# Fitting a helical minibinder to a CheW-like domain

This site on a CheW-like domain-containing protein from Bacillota is largely nonpolar, spread over strands and loops, and edged with polar groups. The chemical problem is to cover the greasy surface closely without stranding those groups away from water. All structures and outcomes here were computed, not measured.

Target: MAAQATTAANTAERLDDLHGRYLTFHMGKIVYGIELAHVLDIVNVPMITRVPGLPNYIKGIINLRGKVAPVIDVRLKFNQPERAYDDKTCIIVVSIRDMKVGLIVDSVVEVLTIDDSESSPPPDLGINSSDKYLKSIAKVEGRGVIMNIDCEKFFQNDLNPF

Starting 76-residue minibinder: PNSEEDLFEELKGPLSAIFKFAKYLFKKGGGDSEDVYKKAIKELEEDYGFDEDDELRRDIVETFFQFILLLFGPRR

The two are predicted to dock like this:
């Protein structure tokens, strides 16, 4: 009885835990999160082939283990000043609608579980340019504020960018 | 020999042209994504001599076009 109830409870808790898990990363002094379920890989920045005429946050395309992946500079997507890449700069490879896209970030921090009680809706009128891409803002004991990105909003937020 | 990096460099112009063409068609409210893709490929064939039978070039172009749809396509 106890073992079966524990097993069922552990399975349900694992599914709930997967729901609240985030990969956190820096952009300047701000810490962002992205749901771990979207994350496929974290890699060093390879050579990027620039495609002219695109919005500046689309840095181009890369060879990701023999496959093409476009890359987005997250700082530029958030209308922040461009920053030279260094040895801490990473690409977070995410899956969105079965497509692999690289997100260039200042550095990766850690994977966290964020409890629903630690999260609030993002503000209606954003102070930061990134606020329109958020699903939530979390205040995590011992880590401060984490700005959780909604991947759908991040990729399809500009209805008429042309 | 054409490494993937050399091919990426060769395709920069055509990929930029696909983006501009797709942008124009989406702005006019033209068709679904498949229609836009077919028109973009036809433009590449006519203006750049693009060979659809080259699977590597096709993969690059298709991936890039799907990325354009993700960001700028009508379903969103």
């Amino acid at each position: 009885m106890a073992a079966q109830a524990t097993t069922a409870a552990n399975t349900a808790e694992r599914l709930d835990d997967l729901h609240g898990r985030y990969l956190t990363f820096h952009m300047g002094k701000i810490v962002y999160g992205i749901e771990l379920a979207h994350v496929l890989d974290i890699v060093n920045v390879p050579m990027i082939t620039r495609v002219p005429g695109l919005p500046n946050y689309i840095k181009g395309i890369i060879n990701l283990r023999g496959k093409v992946a476009p890359v987005i500079d997250v700082r530029l997507k958030f209308n922040q000043p461009e920053r030279a890449y260094d040895d801490k700069t990473c690409i977070i490879v995410v899956s969105i609608r079965d497509m692999k896209v690289g997100l260039i970030v200042d550095s990766v921090v850690e994977v966290l579980t964020i409890d629903d009680s630690e999260s609030s809706p993002p503000p209606d009128l954003g102070i930061n340019s990134s606020d329109k891409y958020l699903k939530s803002i979390a205040k995590v004991e011992g880590r401060g504020v984490i700005m959780n990105i909604d991947c759908e909003k991040f990729f399809q937020n500009d209805l008429n960018p042309f | 020999p054409n490494s993937e990096e050399d091919l990426f460099e060769e395709l920069k112009g055509p990929l930029s042209a696909i983006f501009k063409f797709a942008k124009y068609l989406f702005k006019k409210g033209g068709g679904d994504s498949e229609d836009v893709y077919k028109k973009a490929i036809k433009e590449l064939e006519e203006d750049y001599g693009f060979d659809e039978d080259d699977e590597l070039r096709r993969d690059i172009v298709e991936t890039f076009f799907q990325f354009i749809l993700l960001l700028f396509g009508p379903r969103r």

The binder met the target through helices 1 and 3. Every substitution below is in the binder, and each mutant was compared with the working design, the best found up to that point.

## 1. K12H+D59Y

K12, in helix 1, lay against target T49 and P52, while D59, in helix 3, had no steady partner. The mutant ranked far worse and was dropped. The model could not place it confidently, so neither substitution could be singled out.

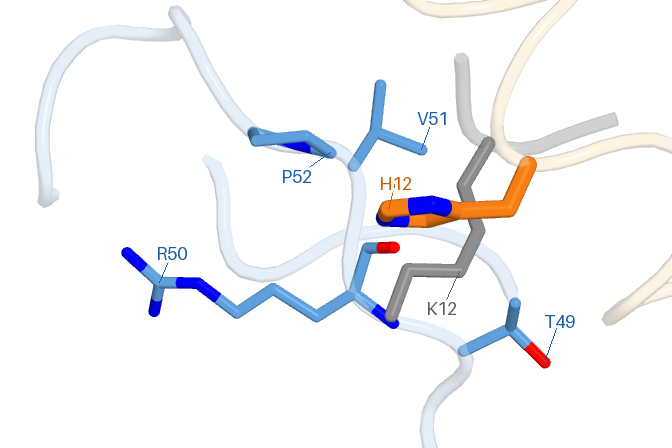
K12H near target T49, R50, V51 and P52, with the old side chain gray, the new one orange and target residues blue. Throughout, dashed lines are the polar contacts of just the one model drawn; the discussion ignores those that don't recur across predictions.

## 2. F8M

F8, in helix 1, covered target T49, I61, I62, N63 and V68. Predicted affinity was essentially unchanged, and the working design stayed. Methionine kept these contacts except N63, and binder R75 reached target Q156. A flexible nonpolar chain could apparently stand in for the ring.

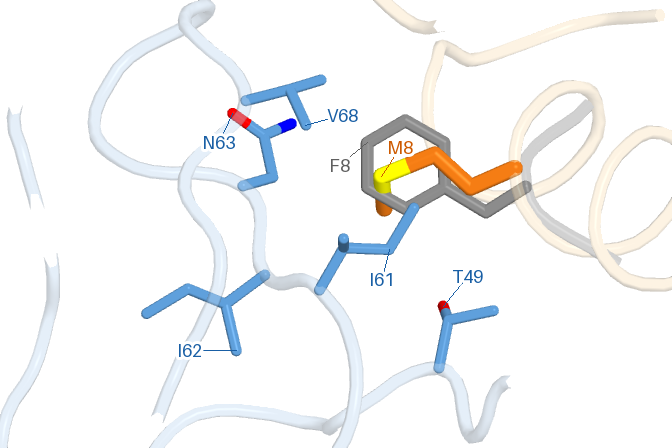
F8M beside target T49, I61, I62, N63 and V68.

## 3. G13Y

G13, in helix 1, made no lasting target contact. The mutant ranked better and became the working design. Tyrosine rested against target P52, a plausible gain because aromatic faces pair well with proline rings. Replacing glycine may also have steadied the helix.

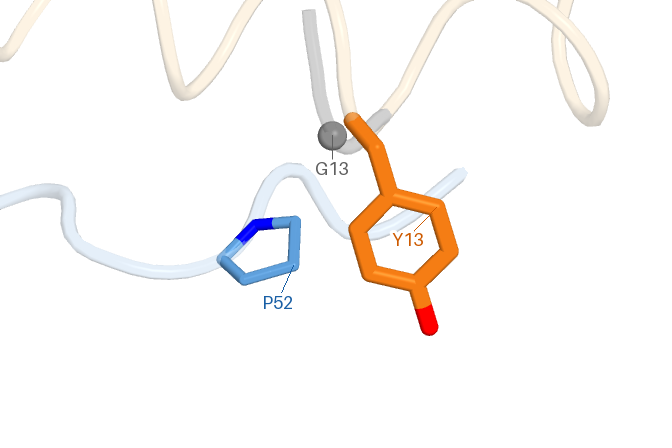
G13Y beside target P52.

## 4. K12G+G73Y

K12 leaned on target P52, and G73, in the loop after helix 3, had no regular partner. Predicted affinity was lower, so neither was kept. G12 only grazed target R50, V51 and P52, and Y73 found no steady contact. Binder Y13 also left P52, and binder E4 lost its hydrogen bond to target N63. Glycine may have loosened helix 1, though its effect was not isolated.

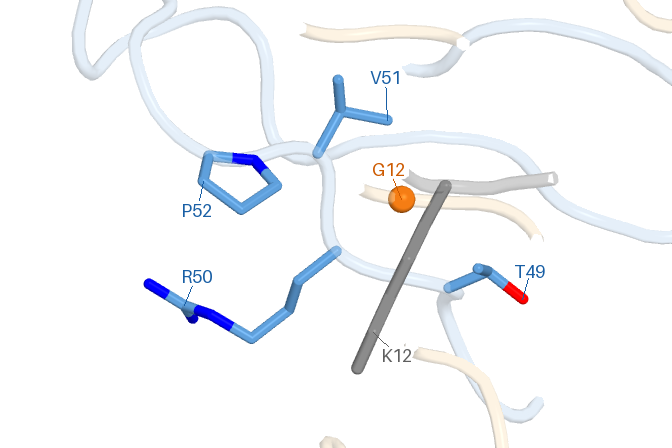
K12G near target T49, R50, V51 and P52.

## 5. F67D+F72I

F67, in helix 3, sat among target I58, P70, I72, M99 and V101. Nearby F72 touched target P55, I58, P161 and F162. By the model, this mutant was far less likely to bind, and it was discarded. No reliable arrangement emerged. Burying charged aspartate among nonpolar groups was a likely cost, although losing the F72 ring may have contributed.

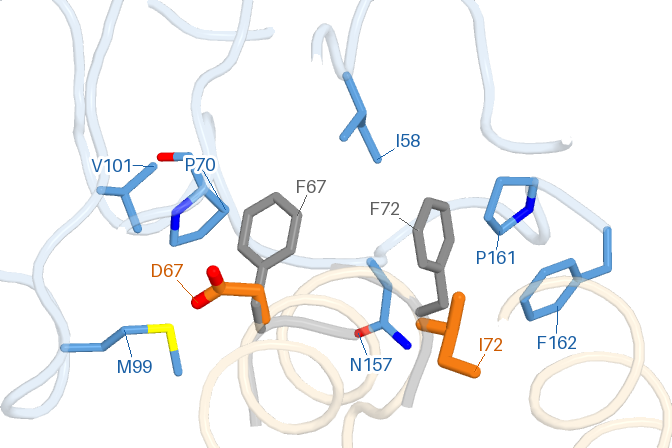
F67D+F72I overlaid on the earlier pose, near target I58, P70, M99, V101, P161 and F162.

## 6. F19Y

F19, in helix 1, lay along target G53, L54, P55 and F162. Predicted affinity rose, and Y19 joined the working design. It held the G53–P55 loop but lost F162 in this model. Its hydroxyl may suit a partly exposed edge, but no new contact explained the gain.

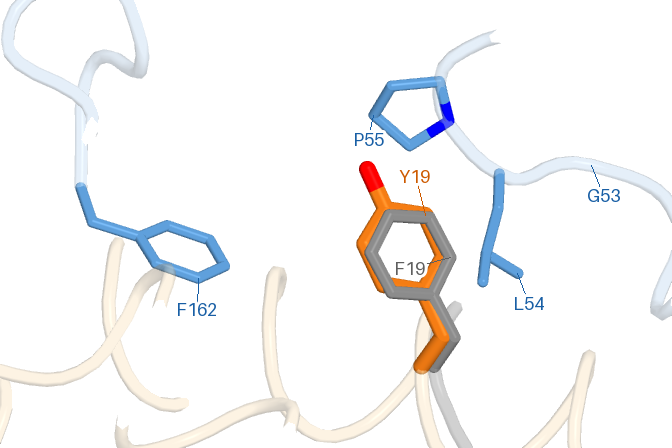
F19Y beside target G53, L54, P55 and F162.

## 7. F8M+G31Y

F8 still covered target T49, I61–N63 and V68, while loop residue G31 had no steady partner. The pair ranked better, and both were carried forward. M8 kept the ring's contacts, and Y31 made no lasting ones.

Elsewhere, binder I68 reached target F162, and binder F72 formed a backbone hydrogen bond with it, while binder K12 and T63 eased away from target P52 and V68. Since F8M alone had been neutral in an earlier background, an indirect effect of Y31 was plausible but unproven.

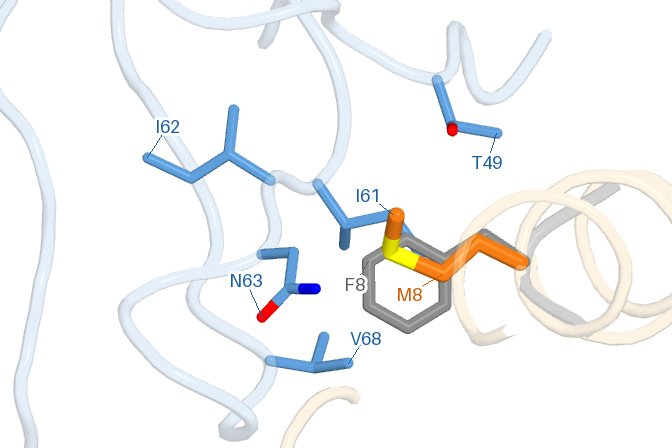
F8M beside target T49, I61, I62, N63 and V68.

## 8. F26I+D47N

F26, in helix 1, touched target F162, whereas D47, in helix 2, had no stable target contact. The model judged this mutant less likely to bind, and it was set aside. Neither new residue engaged the target. Binder L70 gained target M99, but binder I68 lost F162, and binder F72 lost both P55 and its backbone hydrogen bond. Removing the F26 ring may have unsettled the cluster around F162, though D47N could also have mattered.

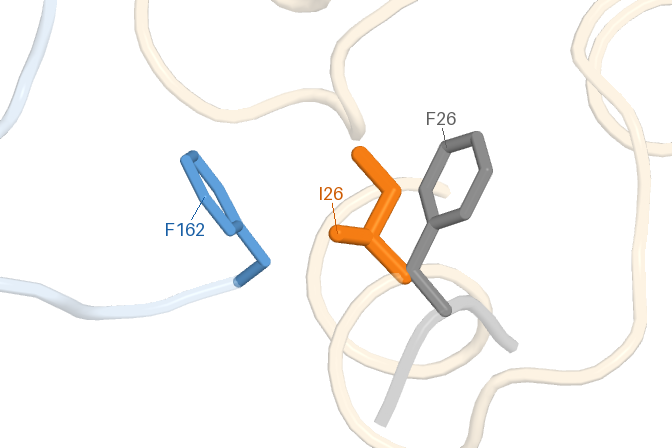
F26I near target F162.

## 9. S16A

S16, in helix 1, touched target P52 and hydrogen-bonded to its backbone. The mutant ranked about the same, so serine stayed. Alanine kept the contact without the hydrogen bond, suggesting that the bond added little net benefit, as is common where water can compete.

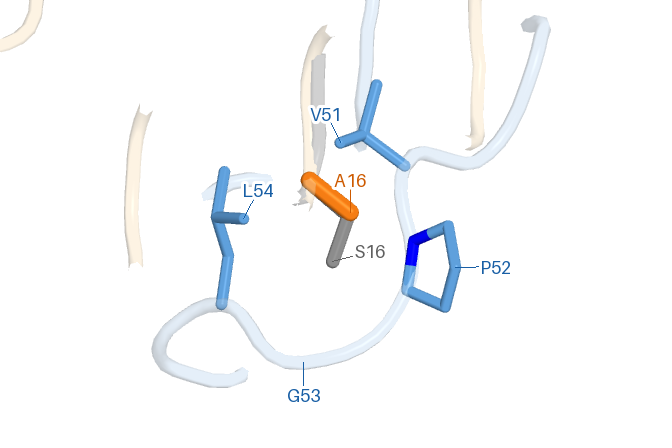
S16A beside target V51, P52, G53 and L54.

## 10. E9D+F72Y

E9, in helix 1, only brushed target T49. F72 touched target P55, I58 and F162, with a backbone hydrogen bond to the last. Predicted affinity hardly moved, and neither was adopted. D9 still skimmed T49, while Y72 switched to target N157 and L159. Binder Y19, K23 and F26 all lost F162, and binder K12 regained P52. The target's tail seemed able to adopt another, comparable arrangement.

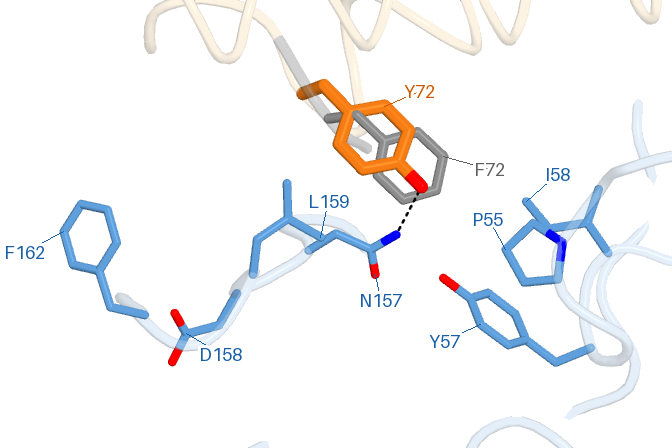
F72Y among target P55, I58, N157, L159 and F162.

## 11. E5W+A22F

In helix 1, E5 rested on target M47, and A22 lay just within reach of target F162. Predicted affinity was much lower, and the working design stood. W5 found no steady partner. F22 did contact F162, but binder I68 lost that residue, binder F72 lost its hydrogen bond, and binder F64 left target I61. The added bulk may have displaced more useful contacts, with either ring possibly responsible.

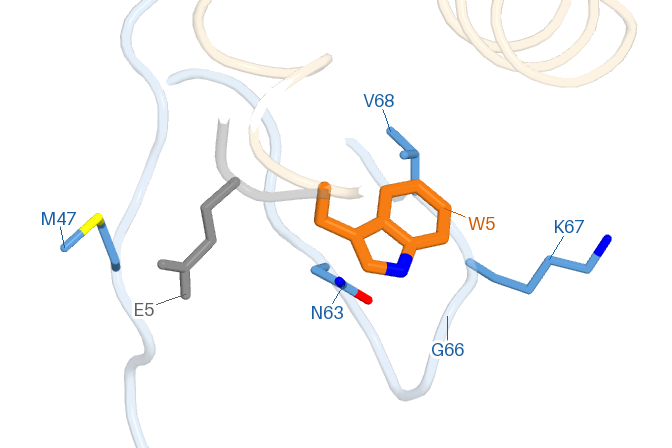
E5W near target M47, N63, G66, K67 and V68.

## 12. T63L+F72M

T63, in helix 3, grazed target V68, while F72 held target P55, I58 and F162. This mutant ranked far worse and was not retained. L63 lightly touched target V68, P70 and M99, and M72 moved to target L159. Binder L70 gained target M99, and binder L71 made backbone hydrogen bonds to target N157 and D158, but binder Y19, K23 and F26 lost F162.

That same loss had been tolerated in mutant 10, so it was an incomplete explanation. The missing ring at binder position 72 or leucine's bulk at 63 may have been the difference.

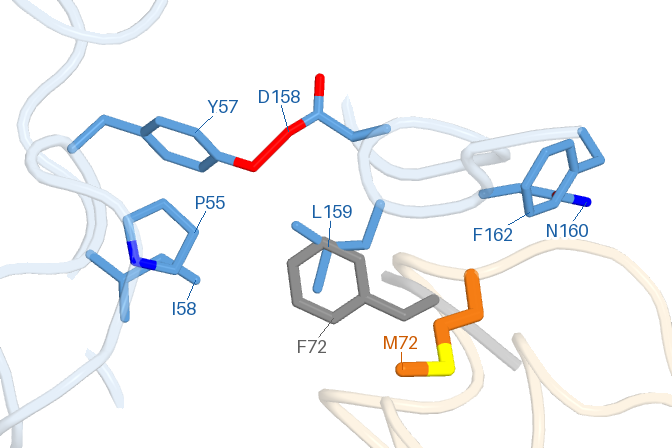
F72M among target P55, I58, D158, L159 and F162.

## 13. I68P

I68, in helix 3, touched target F162. The substitution left the binder far less likely to bind, by the model, and isoleucine stayed. The complex had no dependable predicted geometry. Proline lacks the backbone NH that a helix needs and probably distorted this heavily engaged segment.

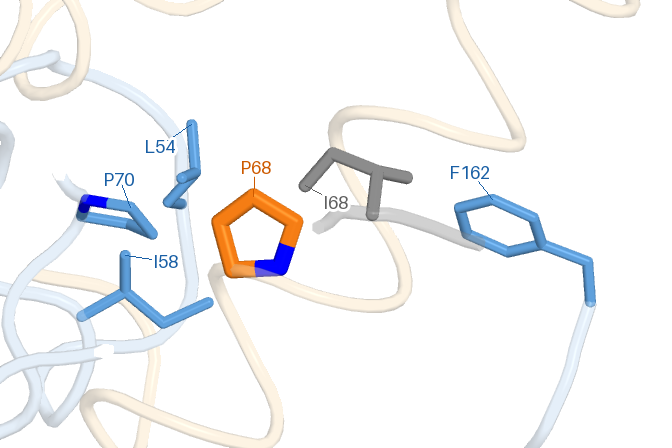
I68P overlaid on the earlier pose, near target L54, I58, P70 and F162.

## 14. F64Y

F64, in helix 3, nestled against target V51, L54 and I61. Predicted affinity fell sharply, so phenylalanine remained. Tyrosine kept L54 and I61 but lost V51. Unlike binder position 19, this nonpolar pocket probably offered the hydroxyl neither room nor a hydrogen-bonding partner.

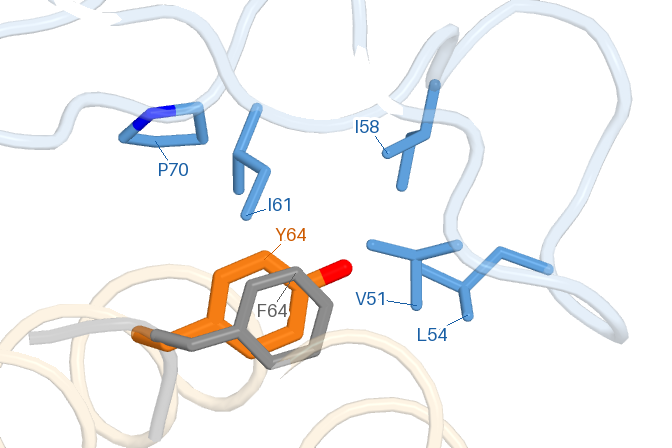
F64Y among target V51, L54, I58, I61 and P70.

## 15. E4L+T63V

E4, in helix 1, hydrogen-bonded to target N63, and binder T63 made glancing contact with target V68. Predicted affinity was higher, and both entered the working design. L4 lay against target N63, G66 and V68, while V63 skimmed target V68, P70 and M99. Binder E5 took over the hydrogen bond to N63, and binder K12 returned to target P52. The pair probably added nonpolar coverage while leaving N63 satisfied, though their shares could not be separated.

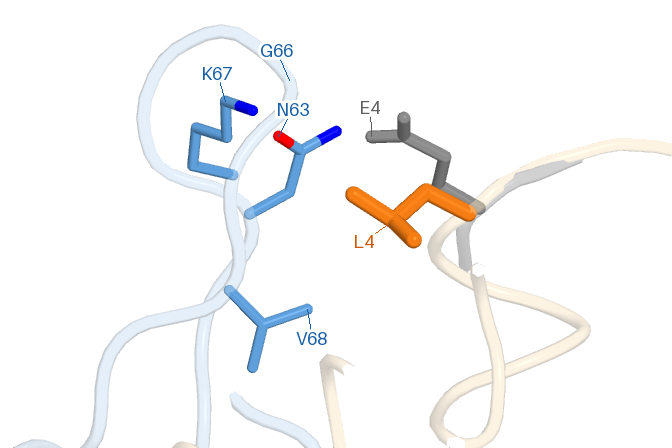
E4L beside target N63, G66, K67 and V68.

## 16. F64E+L71W

F64 sat against target V51, L54 and I61. L71, also in helix 3, touched target I58, I72 and F155 and made a backbone hydrogen bond to target N157. The mutant ranked far worse and was abandoned. Its placement was too uncertain to read contacts from. Glutamate probably suited the pocket poorly, given that even tyrosine was disfavored, and tryptophan may have added crowding.

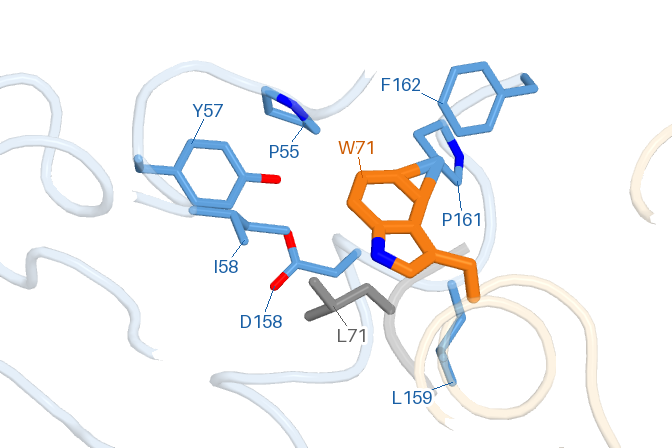
L71W near target P55, I58, L159, P161 and F162.

## What this target wants from a binder

The overall best was mutant 15, which carried E4L+F8M+G13Y+F19Y+G31Y+T63V. It ranked far better than the start and had a confidently predicted interface.

Final design: PNSLEDLMEELKYPLSAIYKFAKYLFKKGGYDSEDVYKKAIKELEEDYGFDEDDELRRDIVEVFFQFILLLFGPRR

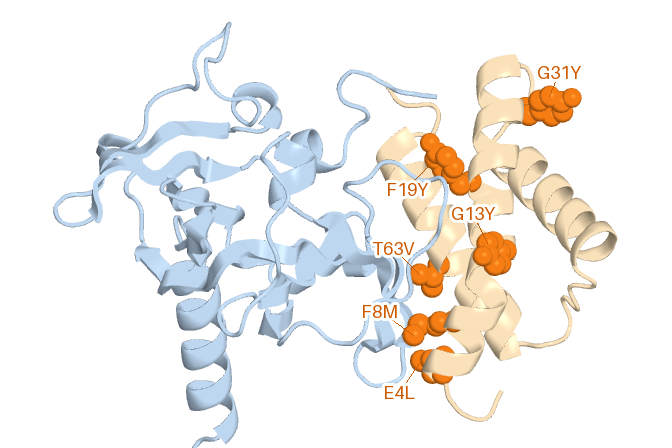
The final complex, with the target pale blue, the binder pale orange and side chains that differ from the start as orange spheres.

The predictions favor a nonpolar face on helix 3: phenylalanines at binder positions 64 and 67 and leucines at 70 and 71, covering the target patch that includes V51, L54, I58, I61, P70, I72, M99 and F155. Around target F162, they favor keeping binder F26, I68 and a ring at 72.

On helix 1, they favor tyrosines at 13 and 19 against the target's P52–P55 loop, and accept methionine or phenylalanine at 8 and serine or alanine at 16. Binder L4, tested only with V63, covered target V68 while binder E5 hydrogen-bonded to target N63.

The clearest things to avoid are a hydroxyl at binder position 64 and proline at 68. Paired substitutions also argue, less directly, against charge at 64 or 67, replacing K12, and large rings at 5 or 22.